# Exploring a minibinder for a bacterial isomerase

The target is a bacterial peptidyl-prolyl cis-trans isomerase.

Target sequence: MAKNYSAEVEKHTANFDPSKQYRVTLKTNAGTIRLDLRPDKAPGHCKNMVGLAKAGFYDGCIFHRVIDGFMIQGGDPTGTGTGGPGYQIDAEFNDLPHESGVLSMARSQDPNSAGSQFFICLPGNTSFLNGQYTAFGKVADEESLEVVKKIGSTETNPGDRPRDEQTIEKATAEVIG

Starting binder sequence: MKSKREKVEEILEELKKEAAEGIKDGEAKERIIKQIKILKALLDSSEDEDLAMLFANYIKEEIEKIKEEQ

Predicted structure:
Amino acid sequence: MAKNYSAEVEKHTANFDPSKQYRVTLKTNAGTIRLDLRPDKAPGHCKNMVGLAKAGFYDGCIFHRVIDGFMIQGGDPTGTGTGGPGYQIDAEFNDLPHESGVLSMARSQDPNSAGSQFFICLPGNTSFLNGQYTAFGKVADEESLEVVKKIGSTETNPGDRPRDEQTIEKATAEVIG
Amino acid sequence: MKSKREKVEEILEELKKEAAEGIKDGEAKERIIKQIKILKALLDSSEDEDLAMLFANYIKEEIEKIKEEQ
């Protein structure tokens, strides 16, 4: 039976407050990525990621698509690029520029088709994404950016899939500051 | 009838030619060639032809700016 995580996300986010500072931490087999969220720019996307992280949804997910010089993408529990949490969320386009280390949301051609898949921008020319994808956070520090770059430089097979799996071993979310 | 994917692939080939023939500066040419490789990777691994078209147009504008500065 396909699982819909909507109720579990609502449970874990009952007290979500977009005026607070949130951090999602991804402990990966390449190192730790700390993501500071921007609920002032995209409250629904931030609530969604916090809820999915607290539900354990991202634990064991991989970065199934990596394009060096562009971005790393993950958050699909099937690892195929076609999976999600059993629901979709609407776009929250905003003025946060897609710069190095920016956290943004994957989607299909329908702007209102995001579910759980996200990407993190690598150093490079990612500004063409501005206003077209929902940016909702950024790596918290240079150490986190170095882990993203390490994943981004891994060798890939056709379809941009890493040859050596890049795995999120644990995802957590917390209020900071 | 050409698909949107086939149209982007044709634009991709046009961008390669414009970069090779229109850009004199080696560093600028290499930068554009790297962007074209990313466009191809995006197209090969994604079904989002609208995104690929957006990036292709961005690269075209970059080539035009470089040619004007030469």
């Amino acid at each position: 039976m396909a699982k819909n995580y909507s109720a579990e996300v609502e449970k874990h986010t009952a007290n979500f407050d977009p005026s607070k500072q949130y951090r999602v931490t991804l402990k990966t087999n390449a190192g730790t990525i700390r993501l500071d969220l921007r609920p002032d720019k995209a409250p629904g996307h931030c609530k969604n990621m916090v809820g999915l992280a607290k539900a354990g949804f991202y634990d064991g997910c991989i970065f199934h698509r990596v394009i060096d010089g562009f971005m790393i993408q993950g958050g699909d529990p099937t690892g195929t690029g076609t999976g999600g949490p059993g629901y979709q969320i609407d776009a929250e386009f905003n003025d946060l520029p897609h710069e190095s280390g920016v956290l943004s949301m994957a989607r299909s051609q329908d702007p209102n088709s995001a579910g759980s898949q996200f990407f993190i921008c690598l150093p490079g020319n990612t500004s063409f994404l501005n206003g077209q994808y929902t940016a909702f956070g950024k790596v918290a520090d240079e150490e986190s950016l170095e882990v993203v770059k390490k994943i981004g430089s891994t060798e890939t097979n056709p379809g941009d899939r890493p040859r050596d799996e890049q795995t999120i071993e644990k995802a957590t979310a917390e209020v900071i500051g | 009838m050409k698909s949107k994917r086939e149209k982007v692939e044709e634009i991709l080939e046009e961008l390669k030619k414009e970069a090779a023939e229109g850009i004199k500066d080696g560093e600028a040419k290499e930068r554009i060639i790297k962007q074209i490789k990313i466009l191809k990777a995006l197209l090969d691994s994604s079904e989002d032809e609208d995104l690929a078209m957006l990036f292709a147009n961005y690269i075209k504008e970059e080539i035009e700016k470089i040619k004007e500065e030469q």

All structures and effects on binding described here are computed rather than measured.

## 1. A41R and S45N

In the binder's second helix, A41 grazes target I67 and D160, while S45 rests against target G159 and hydrogen-bonds to D160. Is A41R with S45N predicted to improve on the starting design?

Yes, and both substitutions are kept. R41 forms a salt bridge with target D160, lies against I67, and hydrogen-bonds to T156 and the V66 backbone. N45 only brushes target R65, and binder I38 gains contact with I67. A long, positive side chain plausibly suits the acidic D160, though neither substitution is tested alone.

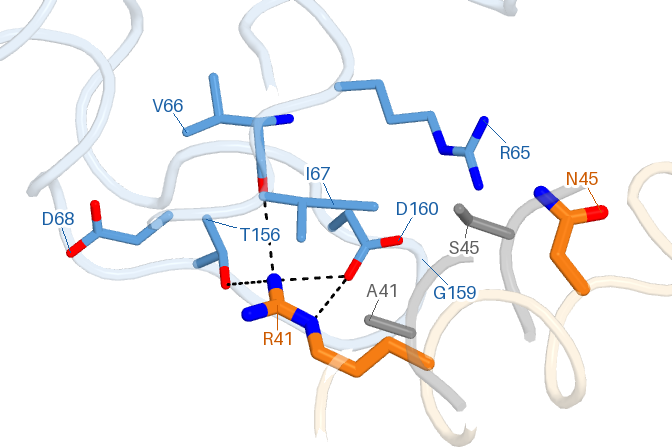
A41R and S45N, with old side chains gray, new ones orange, and target residues including V66, I67, T156 and D160 blue. Only one of the repeated predictions is pictured each time, with dashes for its possible hydrogen bonds; some don't hold up in repeat predictions, and the text doesn't count them.

## 2. Q35M and R41A

Binder Q35, also in helix 2, touches target N125, while R41 engages target V66, I67, T156 and D160. Does Q35M with R41A make the binder stick better?

No, predicted binding stays roughly where it was, and neither is kept. M35 still touches N125, but A41 loses the arginine's polar bonds. Elsewhere, the binder's S46 backbone bonds to target Q109 and L51 meets target L129, while I38 leaves target G69. Either the gains compensate, or R41 matters less than its contacts suggest.

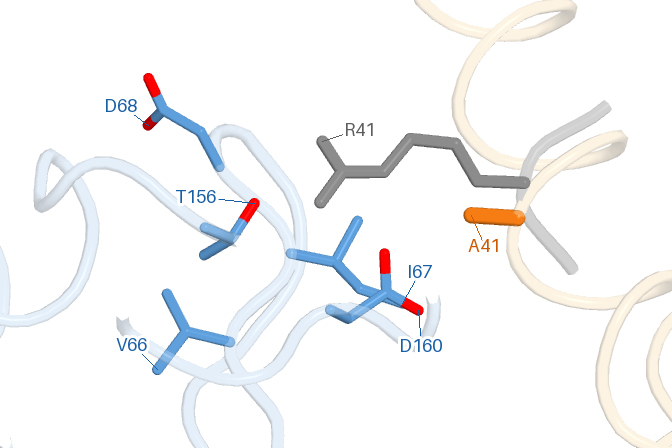
R41A beside target V66, I67, T156 and D160.

## 3. K4M

Binder K4, in helix 1, has no lasting contact with the target. What happens to binding with K4M?

It is predicted to stay level, so K4 remains. Methionine makes no stable contact either, which probably explains the indifference.

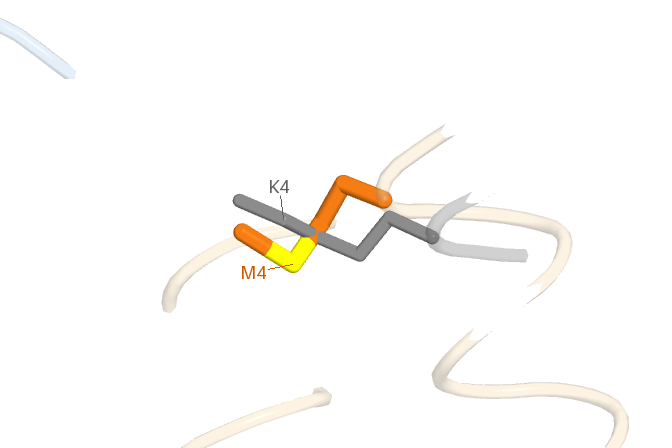
K4M, with no target residue near enough to draw.

## 4. E47K

Binder E47, in the loop between helices 2 and 3, skims target Q109. Does E47K raise, lower or preserve binding?

It roughly preserves predicted binding and is not adopted. K47 finds no consistent partner, so charge here appears to matter little.

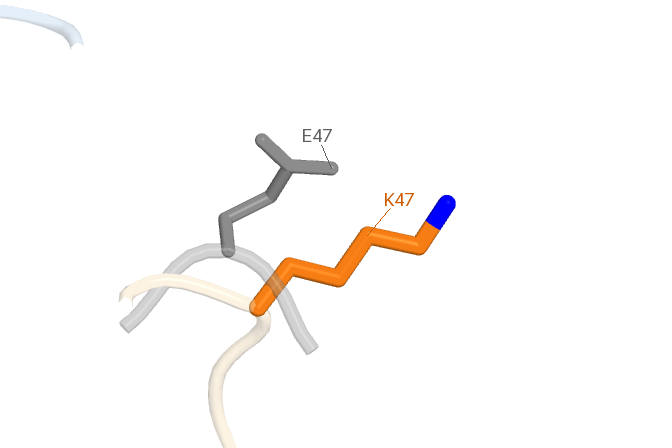
E47K, with no target residue within drawing range.

## 5. L54R and F55Y

In binder helix 3, L54 sits against target F128 and Q132, and F55 against F128. Would L54R with F55Y be expected to raise or lower binding relative to the best design so far?

Lower it, by a large predicted margin, and both are discarded. R54 hydrogen-bonds to Q132 but loses F128, which Y55 still touches. Added polarity may suit this hydrophobic patch poorly, though either substitution could be responsible.

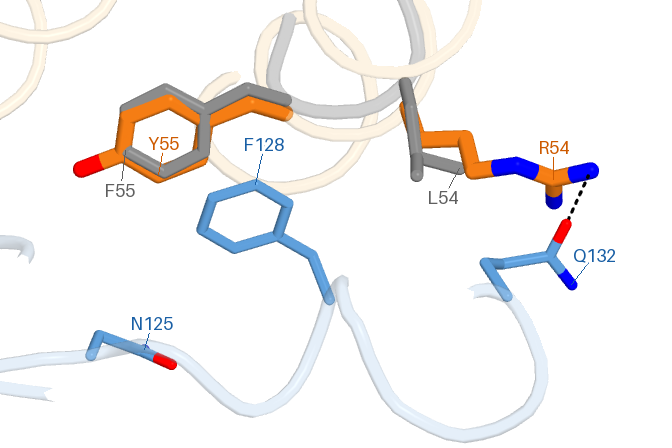
L54R and F55Y near target N125, F128 and Q132.

## 6. F55L and Y58F

Binder F55 contacts target F128, and Y58, a turn further along helix 3, contacts target N125 and F128. Is F55L with Y58F predicted to beat the best design so far?

Yes, it is an improvement, and both are carried forward. The new residues keep the same partners, while binder L42 loosens against target F70, so the contacts do not explain the gain. A better fit around F128 or removal of the tyrosine hydroxyl might contribute.

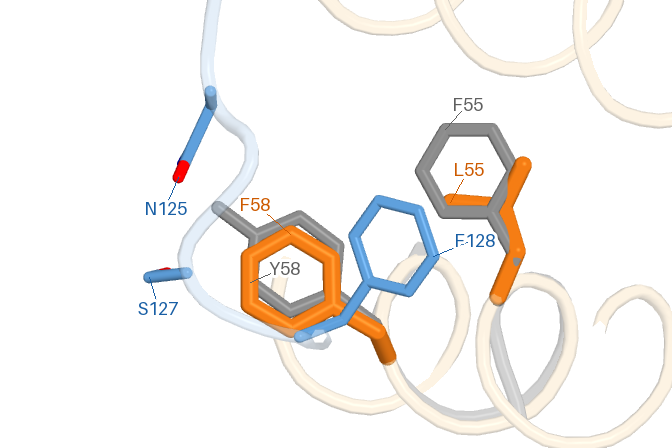
F55L and Y58F beside target N125, S127 and F128.

## 7. R41K

Binder R41 bonds to the target's V66 backbone, lies along I67 and pairs with D160. Does R41K tighten binding?

No, modelled binding is about the same, and R41 stays. Lysine retains the I67 contact and salt bridge without the backbone hydrogen bond, suggesting that this bond is dispensable.

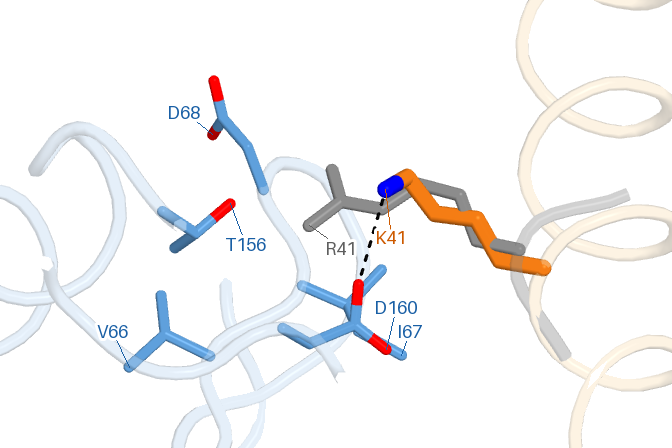
R41K near target V66, I67 and D160.

## 8. F58L

Binder F58 rests on target N125 and F128. How does binding respond to F58L?

It is predicted to deteriorate sharply, so F58 stays. The binder shifts, and L58 touches F128 and Q132 on the target. Binder Q35 settles against N125, but R41 loses its bond to target V66 and L51 leaves target F70. Since leucine is also hydrophobic, the ring's size or flat shape probably helps seat the binder.

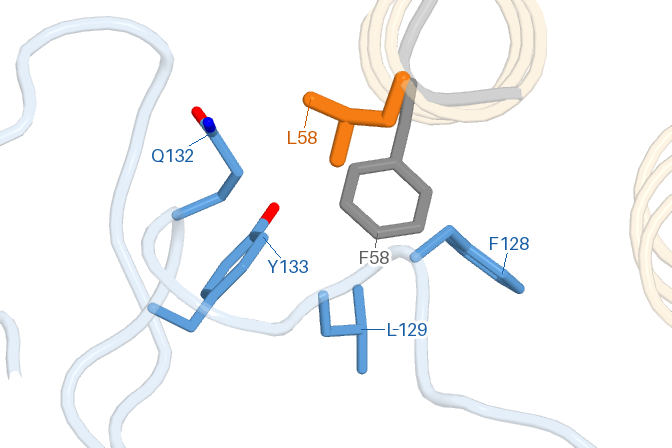
F58L, with the old binder laid onto the new pose, near target F128, L129, Q132 and Y133.

## 9. R41G and F58D

Binder R41 engages target V66, I67 and D160, while F58 meets target N125 and F128. Is binding raised, lowered or preserved by R41G with F58D?

Predicted binding is greatly lowered, and the variant is dropped. G41 has no persistent contact. D58 still touches F128, and both it and binder Q35 hydrogen-bond to N125. Glycine may destabilize the helix, and a carboxylate is probably a poor neighbour for F128, but their effects cannot be separated.

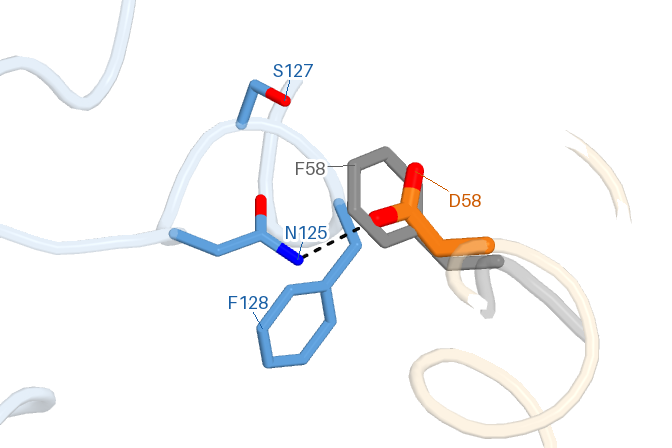
F58D beside target N125, S127 and F128.

## 10. D50T and L55V

In binder helix 3, D50 leans on target Q109 and L55 on target F128. Should D50T with L55V be expected to raise or lower binding?

Lower it, according to the prediction, so neither is kept. T50 hardly reaches Q109, while V55 maintains contact with F128. The looser Q109 contact could be the cost, as could placing two beta-branched residues, which generally favor helices less, in this one.

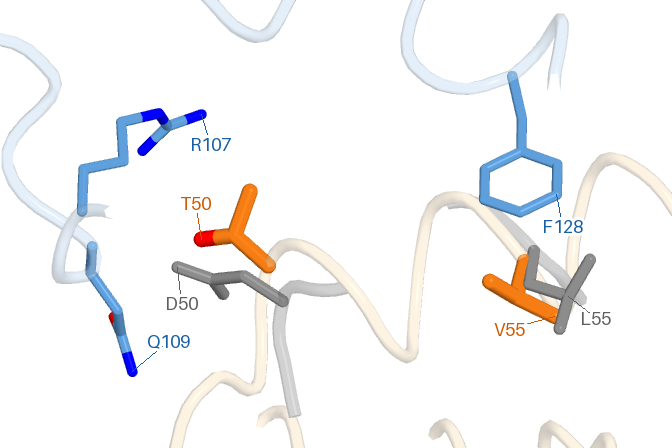
D50T and L55V near target R107, Q109 and F128.

## 11. R41L and L54Y

Binder R41 contacts target V66, I67 and D160, and L54 contacts target Q132. Is R41L with L54Y predicted to be an improvement?

No, it is a large step backward and is set aside. L41 only grazes target I67 and D68, with no salt bridge, while Y54 stays against Q132. Because variant 2 tolerates losing the arginine, the bulky tyrosine may bear some of the blame.

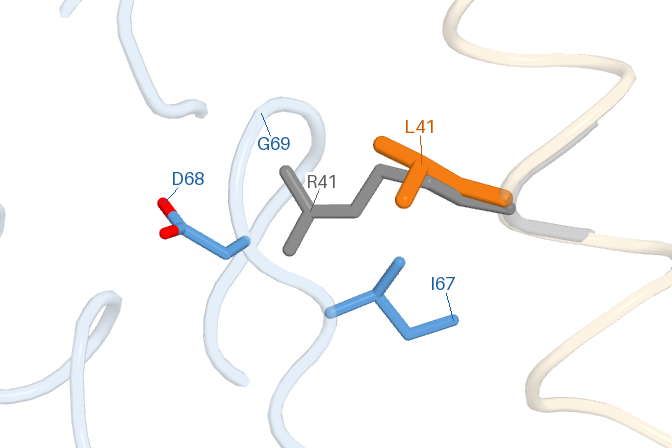
R41L, with the old binder laid onto the new pose, near target I67, D68 and G69.

## 12. Q35S and L54V

Binder Q35 now only brushes target N125, while L54 rests on target Q132. Does Q35S with L54V help the binder hold on?

No, computed binding worsens, and neither is retained. Both positions keep their partners, but binder R41 loses its bond to target V66, and L51 trades target F70 for L129. The shorter side chains may subtly change how the helices sit.

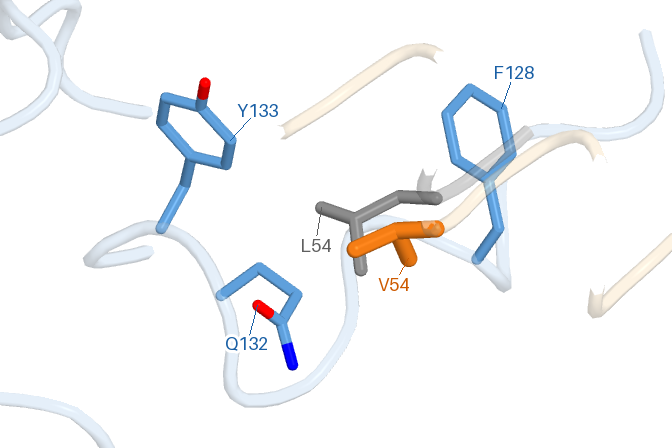
L54V beside target F128, Q132 and Y133.

## 13. L42I

Binder L42, in helix 2, makes only glancing contact with target R65, I67 and F70. What happens when the binder carries L42I?

Predicted binding improves, making this the best design so far. I42 nestles against F70, and binder N45 now contacts target G159 and D160, hydrogen-bonding to the latter. Branching nearer the backbone seems to fit F70 better and may help position N45.

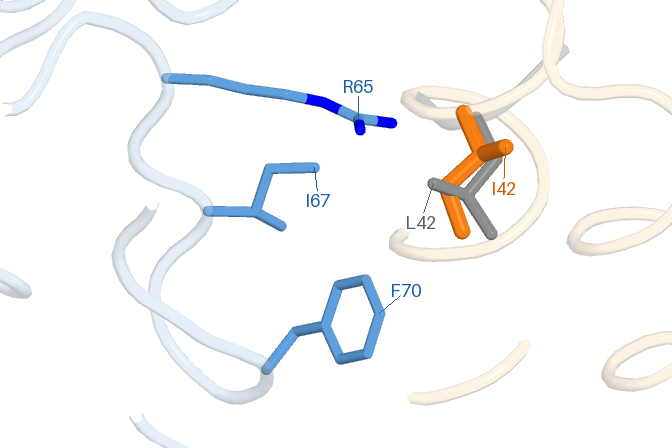
L42I near target R65, I67 and F70.

## 14. Q35V and I42L

Binder Q35 now hydrogen-bonds to the backbone of target N125, and I42 meets target F70. Does Q35V with I42L raise, lower or preserve binding?

It lowers predicted binding steeply, so Q35 and I42 stay. V35 touches N125, but its side chain cannot hydrogen-bond, and L42 merely skims target R65 and F70. Undoing L42I probably explains part of the drop, whose size suggests that valine also hurts.

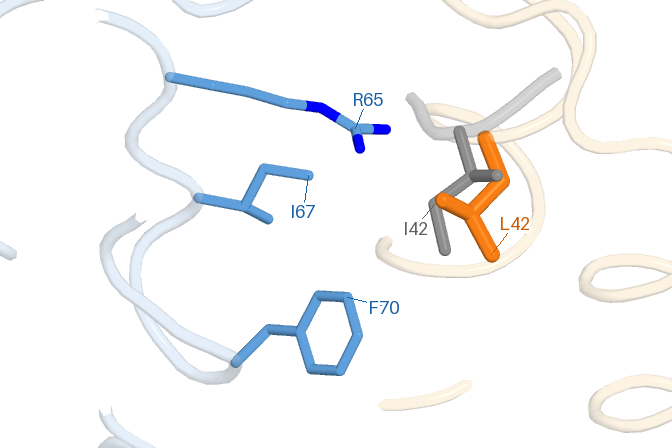
I42L near target R65, I67 and F70.

## 15. L51I and L54Y

In binder helix 3, L51 lies against target F70 and Y133, and L54 against target Q132. Would L51I with L54Y be expected to strengthen or weaken binding?

The prediction is much weaker binding, and both are rejected. I51 keeps both partners and Y54 adds a hydrogen bond to Q132, so the contacts leave the loss unexplained. Y54 also appears in variant 11, hinting at a poor fit, though it is never tested alone.

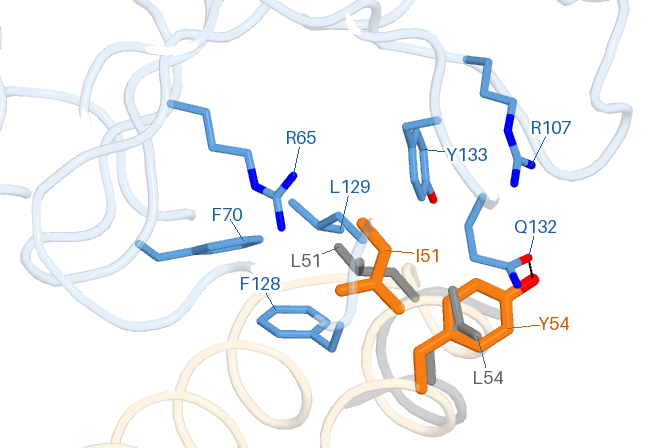
L51I and L54Y among target residues including F70, F128, Q132 and Y133.

## What the predictions favor

The best design overall is variant 13, which carries A41R, L42I, N45 in place of S45, F55L and Y58F. It is predicted to bind far better than the start, with a confidently modelled interface.

Final binder sequence: MKSKREKVEEILEELKKEAAEGIKDGEAKERIIKQIKILKRILDNSEDEDLAMLLANFIKEEIEKIKEEQ

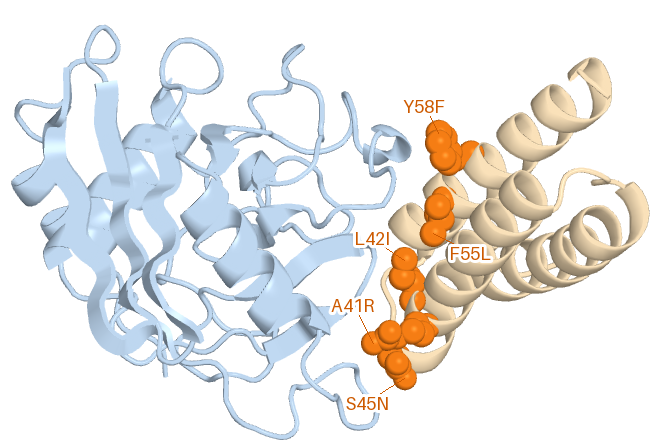
The final complex, with the target pale blue, the binder pale orange, and side chains that differ from the start as orange spheres.

On binder helix 2, the predictions favor hydrophobic packing flanked by polar groups. I38 covers target I67, G69 and F70, and isoleucine outperforms leucine at position 42, against F70. Q35 bonds to the target's N125 backbone, and N45 to target D160. Arginine or lysine at 41 can pair with D160, although alanine is tolerated alongside Q35M.

On binder helix 3, they favor an aromatic ring at 58 against target N125 and F128. Leucines at 51, 54 and 55 meet target F70 and Y133, Q132, and F128 respectively, while D50 rests on target Q109.

The predictions disfavor leucine at 58. They also disfavor every variant that replaces L54, puts a beta-branched residue in helix 3, shortens Q35, or combines G41 with D58, although that evidence comes from paired substitutions. New hydrogen bonds at 54 or 58 do not rescue those variants, so this target appears to prefer well-fitted nonpolar side chains there.